Researcher: The target is an acyl carrier protein from Bacteroidota, and the binder is a nanobody.

Target sequence: MNEERYHQLRDIIQIYLPEDVSVTDISKESHFTNELNINSAHLVDIVLDVEDAFDIMLENEDMEQMQTVGDALDIIETKLAKK

Starting nanobody: EVQVVESGGGLVQPGGSLRLSCAASGFSFDDDGYYLGWYRQAPGNQHERVAIITSDDRTRYPDSVKGRFTISRDNAKNTGYLQMNSLKSEDTAVYYCATLRLAPGTLRLDYWGQGTQVTVSS

Predicted complex (target, then binder):
């Protein structure tokens, strides 16, 4: 169910992790900037890769709500259900 | 105040080309957290992203325009561009440029222009 989508999302995020953060540090509660130390340029890269991987388009309102990995997963699932 | 203003739209024949411009003020494209995207909306449809360029010059396009549209920016002029080639009637829409602002803990597209009309008609 959501585990497959979580793993896809984690695979995307790991591409942009700084050198001192391991993919094993990622959890659904992880904040992109505060805990994973992902810079602003890479956060946009993550959004773009997510849109491509899941064939969805994130709205401004969605991106405003996207602070943690879990937030991103919830948004992805919502967009996929409305496809 | 942060603003983007689109220009360069018009009437063009199928197979033709147009270059749209996105003049930005109140921020710099060199700044972290601001990226340029081009979107379009035809009557009765949702906005469709047709191009984006990241701060490290990576570009993305949907299949509907890939190979025909090219996004670029000139940071010295604080202006973005969308080169549209091999235009089709399906490309008829109002085209908007938008910036993507990143704030701590938040992603958002902050600023949309008023749009520029592109009409592809024989």
């Amino acid at each position: 169910m959501n585990e497959e989508r979580y793993h896809q999302l984690r695979d995307i995020i790991q591409i942009y992790l700084p050198e001192d953060v391991s993919v094993t540090d990622i959890s659904k509660e992880s904040h992109f900037t505060n805990e994973l130390n992902i810079n602003s340029a890479h956060l946009v890269d993550i959004v773009l890769d997510v849109e491509d991987a899941f064939d969805i388009m994130l709205e401004n309102e969605d991106m405003e709500q996207m602070q943690t990995v879990g937030d991103a997963l919830d948004i992805i699932e919502t967009k996929l259900a409305k496809k | 105040e942060v603003q983007v203003v689109e220009s360069g739209g018009g009437l063009v024949q199928p197979g033709g080309s147009l270059r749209l411009s996105c003049a930005a003020s109140g921020f710099s494209f060199d700044d972290d957290g601001y990226y340029l995207g081009w979107y379009r909306q035809a009557p009765g449809n949702q906005h469709e992203r047709v191009a984006i360029i990241t701060s490290d010059d990576r570009t993305r396009y949907p299949d509907s325009v890939k190979g025909r549209f090219t996004i670029s920016r000139d940071n010295a002029k604080n202006t973005g561009y969308l080169q549209m080639n091999s235009l089709k009637s399906e490309d008829t829409a109002v085209y908007y440029c938008a910036t993507l602002r990143l704030a701590p803990g938040t992603l958002r597209l902050d600023y949309w222009g008023q749009g520029t009309q592109v009409t592809v008609s024989s």

What is the site like?

Modeller: It is mostly helical, with an adjoining loop. Hydrophobic target residues such as Val44, Leu48 and Met63 lie beside acidic ones such as Asp45, Asp49 and Asp52. Numbering is sequential along each chain, not by an antibody scheme. All structures and binding effects here are computed estimates, untested by experiment.

Researcher: The first round changes the nanobody with p.Tyr35Ser in CDR1, p.Arg60Leu in CDR2 and p.Leu109Phe in CDR3. What happens?

Modeller: Affinity is expected to stay about the same. Neither the start nor the variant can be placed reliably on the target, so there are no contacts to compare. The start remains the current lead.

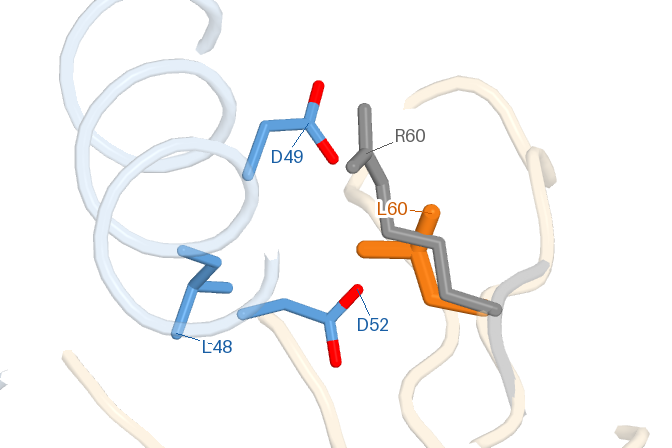
The p.Arg60Leu change near target Leu48, Asp49 and Asp52, with the old binder laid onto the new pose (old side chain gray, new orange, target residues blue). The close-ups each come from a single predicted structure, whose polar contacts are dashed; a bond that most other predictions lack is treated as absent in the text.

Researcher: What about p.Leu107Ile with p.Leu109Ser, both in CDR3?

Modeller: No real shift in affinity is expected. Reshaping one leucine and making the other small and polar leaves the binding mode unresolved.

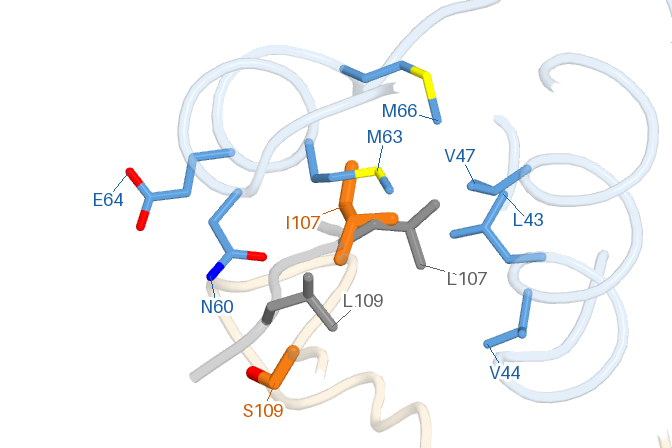
The p.Leu107Ile and p.Leu109Ser changes, with target residues including Val44, Asn60 and Met63.

Researcher: And p.Leu102Ile, earlier in that loop?

Modeller: Predicted affinity is essentially unchanged. Isoleucine moves the branch toward the backbone while keeping the size, and no dependable pose emerges.

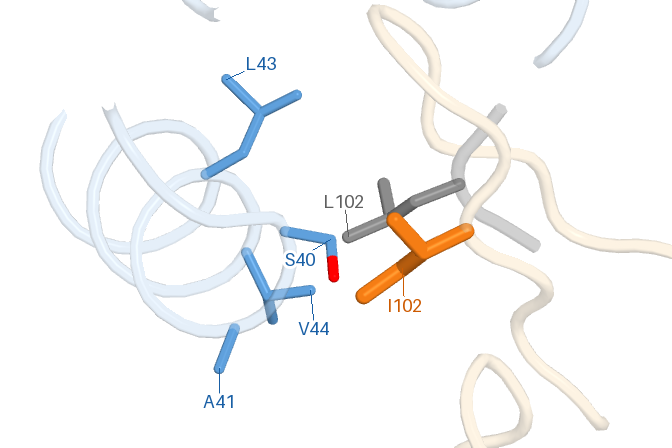
The p.Leu102Ile change beside target Ser40, Ala41, Leu43 and Val44.

Researcher: Next come p.Arg60Val and, in CDR3, p.Gly105Ser and p.Leu109Tyr.

Modeller: These are expected to leave affinity much as it is. They remove a charge, replace a flexible glycine and add a ring, but placement stays uncertain.

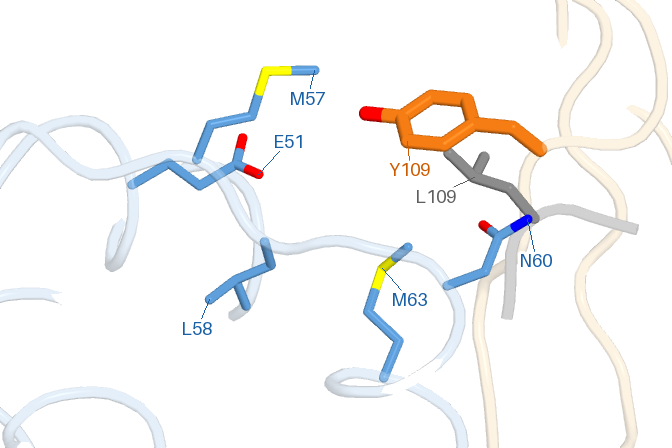
The p.Leu109Tyr change with target Glu51, Met57, Leu58, Asn60 and Met63.

Researcher: What does p.Leu107Ile do alone?

Modeller: It makes little difference to expected affinity. Exchanging these isomers yields no trustworthy interface, and the start is still the current lead.

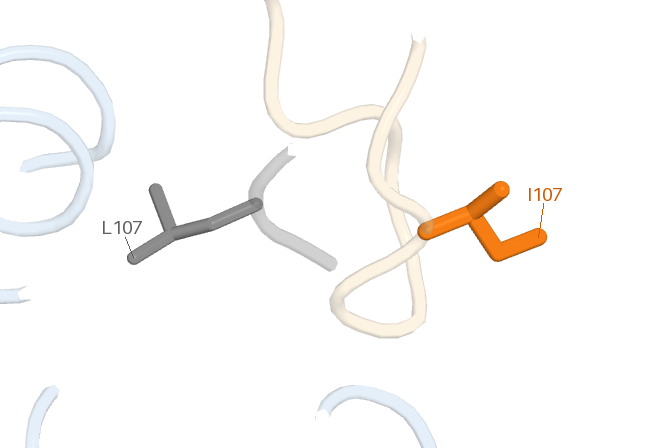
The p.Leu107Ile change, with the old binder laid onto the new pose and no target residue close enough to draw.

Researcher: How do p.Thr106Arg and p.Asp110Pro in CDR3 fare?

Modeller: Together they are expected to enhance affinity, and both enter the current lead. A defined pose now appears, although binder Arg106 makes no lasting contact and Pro110 only grazes target Asn60. Adding a positive charge and removing a negative one may suit this acidic target, and proline may restrain the loop. Neither change can be credited separately.

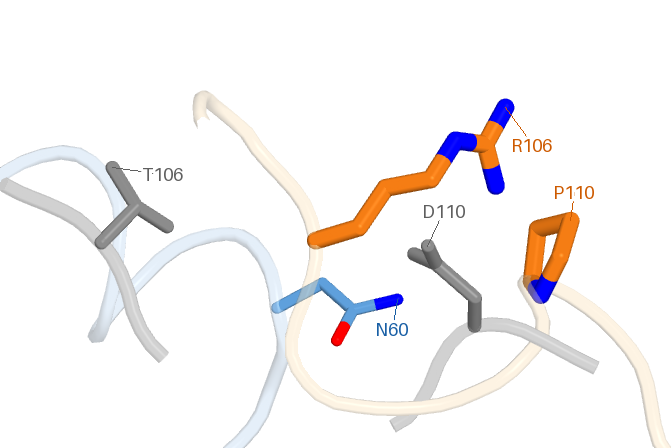
The p.Thr106Arg and p.Asp110Pro changes with target Asn60, the old binder laid onto the new pose.

Researcher: On that background, what about p.Asp30Ser in CDR1, p.Arg58Lys in CDR2 and p.Leu107Ile?

Modeller: The set is expected to reduce affinity. In the current lead, binder Arg58 forms a salt bridge with target Asp45, binder Leu107 rests against target Val44 and Met63, and binder Asp30 has no stable partner. The variant has no reliable pose, so the cause is unclear.

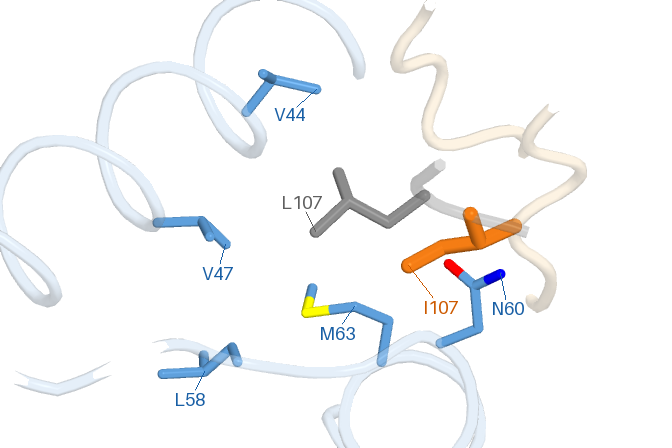
The p.Leu107Ile change near target Val44, Val47 and Met63, the variant laid onto the earlier pose.

Researcher: And p.Tyr35Phe by itself?

Modeller: A reduction in affinity is expected. Binder Tyr35 lies against target Val44, Asp45 and Leu48, and hydrogen-bonds to Asp45 and the Ala41 backbone. Phenylalanine lacks the hydroxyl, and the pose becomes uncertain, suggesting that this particular lead depends on that polar anchoring.

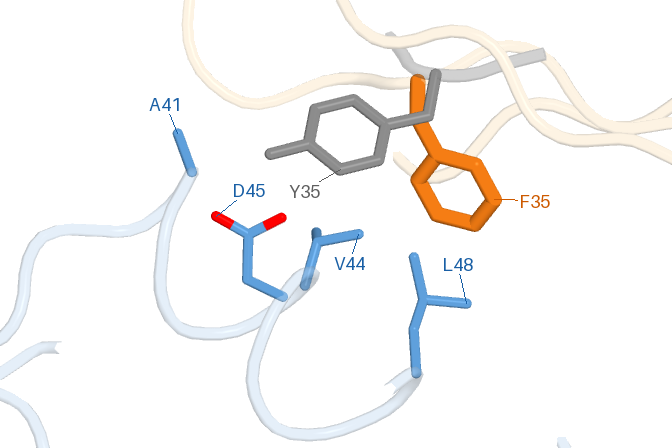
The p.Tyr35Phe change with target Ala41, Val44, Asp45 and Leu48.

Researcher: What follows from p.Arg60Glu with p.Leu102Pro?

Modeller: They are expected to reduce affinity greatly, and the defined pose is lost. Binder Arg60 pairs with target Asp49 and Asp52, and both leans on Leu48 and hydrogen-bonds to its backbone. Binder Leu102 covers target Leu43, Val44 and Met63. Glutamate probably repels the aspartates, while proline may distort CDR3; either could be responsible.

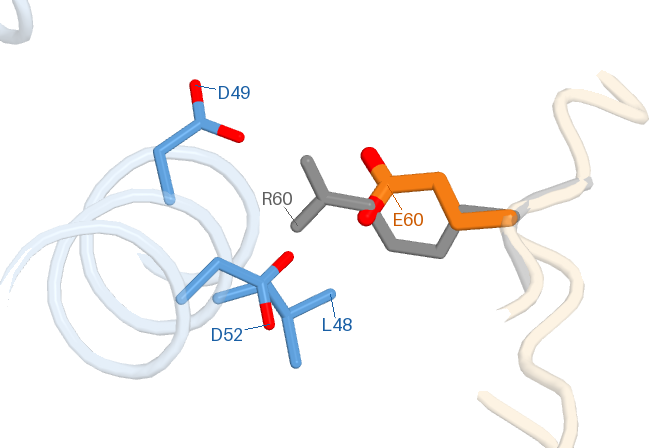
The p.Arg60Glu change near target Leu48, Asp49 and Asp52, the variant laid onto the earlier pose.

Researcher: What about p.Arg108Ile in CDR3?

Modeller: It is expected to reduce affinity. Binder Arg108 merely brushes target Asn60, yet the isoleucine variant cannot be placed with confidence. That faint contact doesn't explain the result, though losing a positive charge near an acidic surface might.

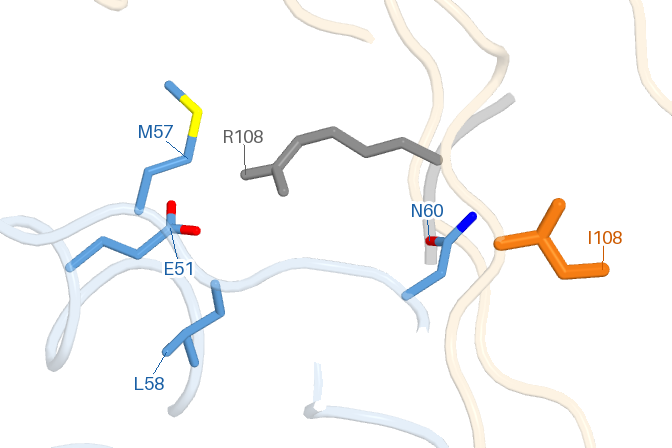
The p.Arg108Ile change with target Glu51, Met57, Leu58 and Asn60.

Researcher: And p.Arg58Lys on its own?

Modeller: Expected affinity holds roughly level, so the current lead stays. Lysine keeps the charge but loses the salt bridge to target Asp45, and binder Tyr35 loses its hydrogen bond to the target's Ala41 backbone. This background apparently tolerates both losses.

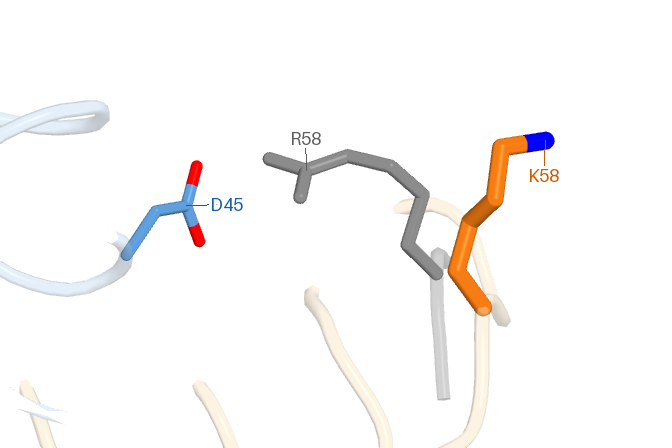
The p.Arg58Lys change beside target Asp45.

Researcher: The next round combines p.Tyr35Phe, p.Arg60Gln and, in CDR3, p.Leu100Glu.

Modeller: A large reduction in affinity is expected, with no dependable pose. The binder loses the Tyr35 hydroxyl, and neutral glutamine cannot reproduce Arg60's salt bridges to target Asp49 and Asp52. Binder Leu100 lightly touches target Val44 and Leu48, likely poor neighbours for glutamate. The individual effects cannot be separated.

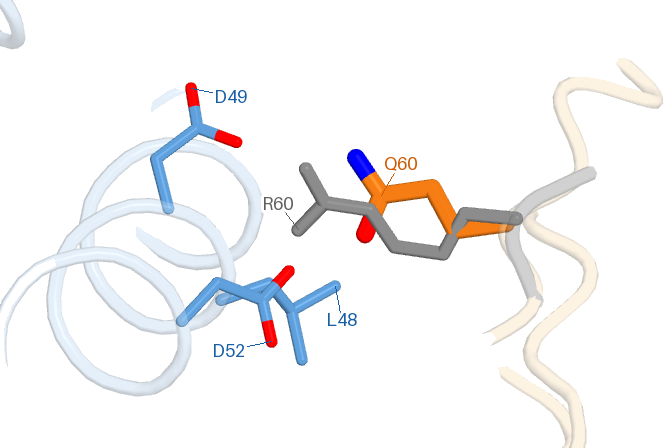
The p.Arg60Gln change near target Leu48, Asp49 and Asp52, the variant laid onto the earlier pose.

Researcher: What if p.Arg58Lys comes with p.Arg101Leu in CDR3?

Modeller: That pair is expected to reduce affinity, and the binding mode becomes unclear. Binder Arg101 only skims target Val44. Since the lysine alone is tolerated despite losing target Asp45, the loss of Arg101 is implicated, perhaps through its charge, and perhaps only in combination.

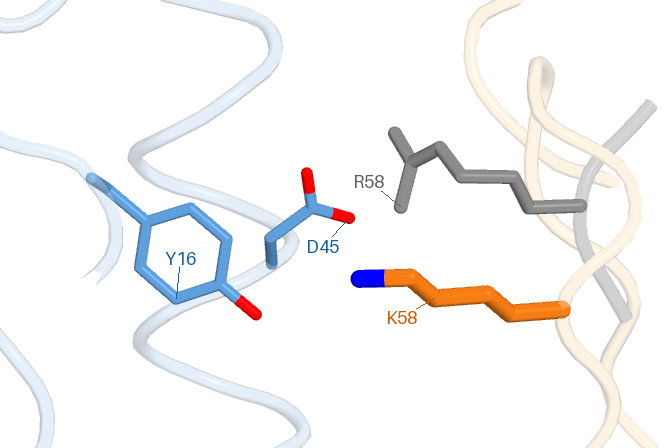
The p.Arg58Lys change with target Tyr16 and Asp45.

Researcher: And p.Ser55Gly in CDR2, with p.Arg58Lys and p.Leu107Ile?

Modeller: Reduced affinity is expected, and placement is unreliable. Binder Ser55 has no persistent contact to lose. This round shares its other changes with round seven, so altering the partners of target Asp45, Val44 and Met63 together may be costly, though that pair is never isolated.

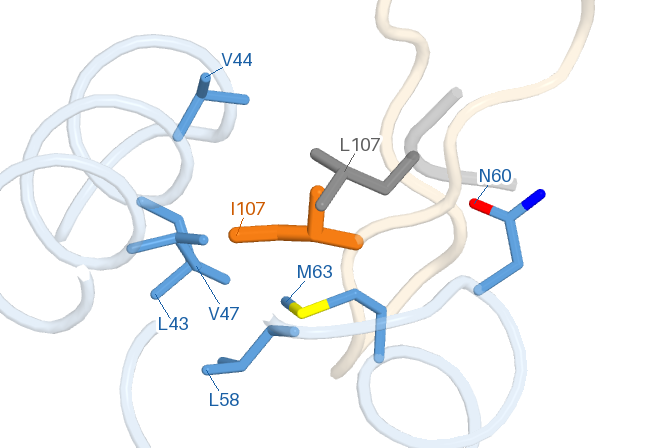
The p.Leu107Ile change near target Leu43, Val44 and Met63, the variant laid onto the earlier pose.

Researcher: How about p.Asp30Ser, p.Thr54Ser in CDR2 and p.Leu107Phe?

Modeller: These are expected to enhance affinity, and all three join the current lead. Binder Phe107 keeps leucine's contacts with target Val44 and Met63, extends to Val47 and Asn60, and hydrogen-bonds to Asn60 through its own backbone. Neither serine holds a contact, whereas binder Thr54 grazed target Asp45.

Elsewhere, binder Arg60 gains a salt bridge to target Asp45 and a hydrogen bond to its backbone, and binder Arg108 pairs with target Glu59. The larger ring plausibly fills the hydrophobic patch better, but the serines may contribute too.

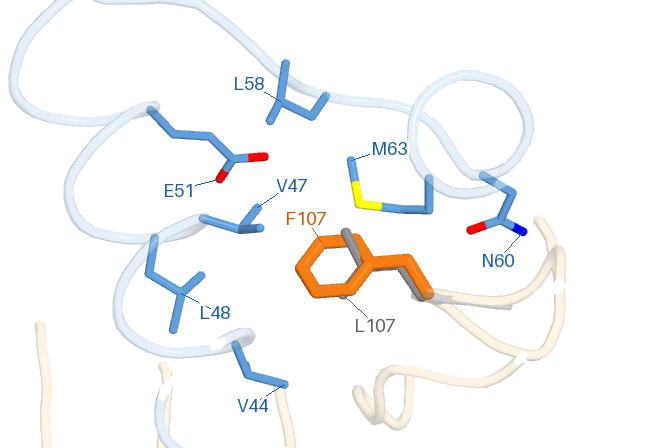
The p.Leu107Phe change with target residues including Val44, Val47, Asn60 and Met63.

Researcher: What does p.Tyr35Phe do in this design?

Modeller: Here it is expected to enhance affinity, and it is carried forward. The hydrogen bonds go, but the ring sits against target Ala41, Val44, Asp45 and Leu48. Binder Leu100 also settles onto target Val44, and binder Leu102 onto target Val47. This reverses round eight. Perhaps, with binder Arg60 now engaging target Asp45, the hydroxyl is dispensable and closer hydrophobic packing matters more.

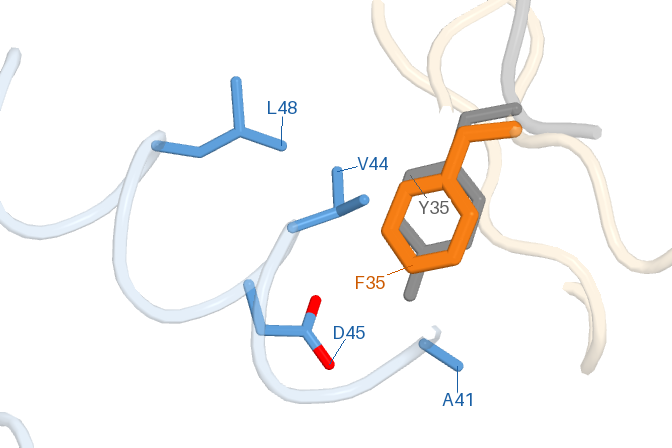
The p.Tyr35Phe change beside target Ala41, Val44, Asp45 and Leu48.

Researcher: Next are p.Leu102Val and p.Pro104Gly in CDR3.

Modeller: They are expected to reduce affinity sharply. Binder Leu102 reaches target Leu43, Val47 and Met63, while the shorter valine meets Ser40, Leu43 and Val44. Glycine loses proline's light touch on target Met63 and Glu64, and binder Arg108 loses its bridge to target Glu59. Shorter reach and a looser loop could both contribute.

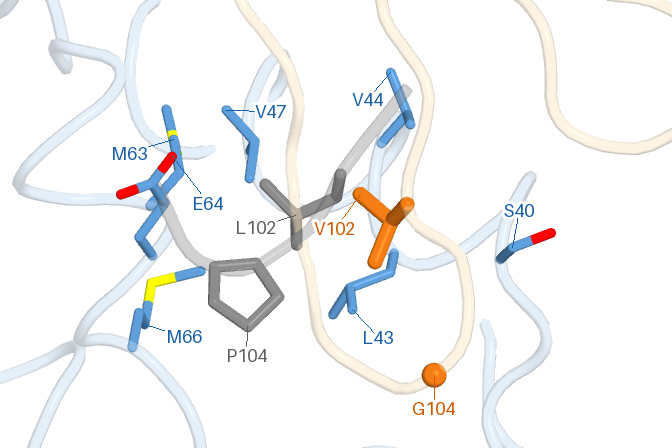
The p.Leu102Val and p.Pro104Gly changes with target residues including Leu43, Val47, Met63 and Glu64.

Researcher: And p.Leu109Ser alone?

Modeller: Affinity is expected to be greatly reduced. Binder Leu109 has only marginal contact with target Asn60, and serine has no steady contact, which hardly explains so large an effect. However, binder Leu102 also loses target Val47, so Leu109 may support the loop's shape. In round two, there was no defined interface for serine to disturb.

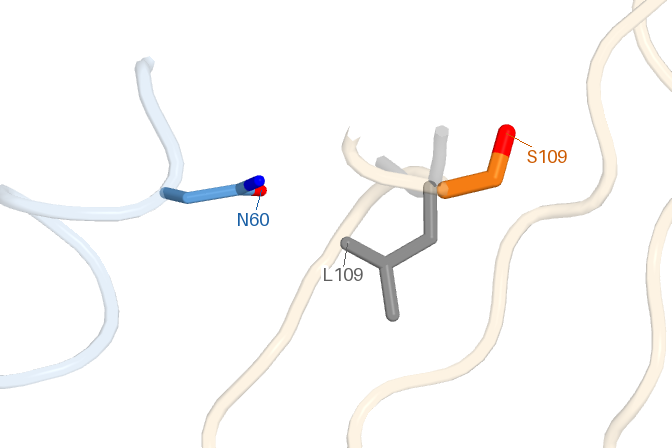
The p.Leu109Ser change near target Asn60.

Researcher: What does p.Arg58Lys do in the current lead?

Modeller: It is expected to reduce affinity substantially. Binder Arg58 bridges to target Asp45, and with lysine no reliable pose remains. Arginine's longer reach and broad guanidinium group may matter more once the binder's Tyr35 hydroxyl no longer bonds to that aspartate. That would fit the neutral result in round eleven, but other residues differ too.

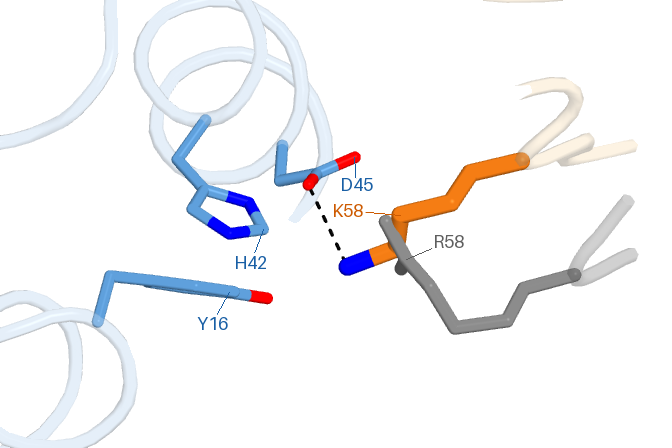
The p.Arg58Lys change with target Tyr16, His42 and Asp45.

Researcher: Which design is best overall?

Modeller: The one from round sixteen, carrying p.Asp30Ser, p.Tyr35Phe, p.Thr54Ser, p.Thr106Arg, p.Leu107Phe and p.Asp110Pro. Together these are expected to enhance affinity greatly over the start, though confidence in the predicted interface is only moderate.

Its sequence is: EVQVVESGGGLVQPGGSLRLSCAASGFSFSDDGYFLGWYRQAPGNQHERVAIISSDDRTRYPDSVKGRFTISRDNAKNTGYLQMNSLKSEDTAVYYCATLRLAPGRFRLPYWGQGTQVTVSS

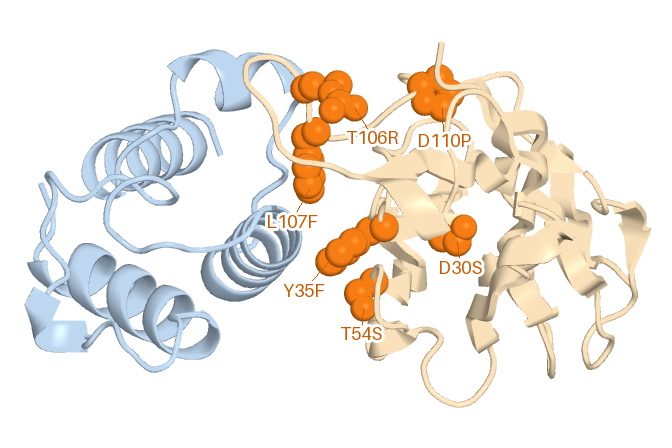
The whole final complex, with the target pale blue, the binder pale orange and side chains that differ from the start as orange spheres.

Researcher: So what does this target want from a binder?

Modeller: The predictions favor a hydrophobic centre bordered by arginines. In the centre, binder Phe35 covers target Ala41, Val44, Asp45 and Leu48, while binder Phe107 now lies against target Val47, Leu48 and Met63. Binder Leu100 and Leu102 supply aliphatic packing alongside these rings. Binder Ile52 meets target Leu48, and framework Tyr39 meets target Met57.

Around that centre, binder Arg58 pairs with target Asp45, and binder Arg60 with target Asp45 and Asp49 while hydrogen-bonding to Tyr16. The binder's framework Arg49 engages target Glu51 and Asp52, and binder Arg108 engages target Glu51 and Glu59. The CDR3 backbone hydrogen-bonds to target Asn60.

The predictions also favor keeping possible loop supports, namely binder Pro104, Leu109 and Pro110, although only Leu109 is tested alone. They disfavor designs that put acids at the interface, shorten Leu102 or replace the contacting arginines, even with lysine at binder position 58 in the final design. Phenylalanine at binder position 35 is favored only in the later background, so even a conservative change needs judging again when its neighbours change.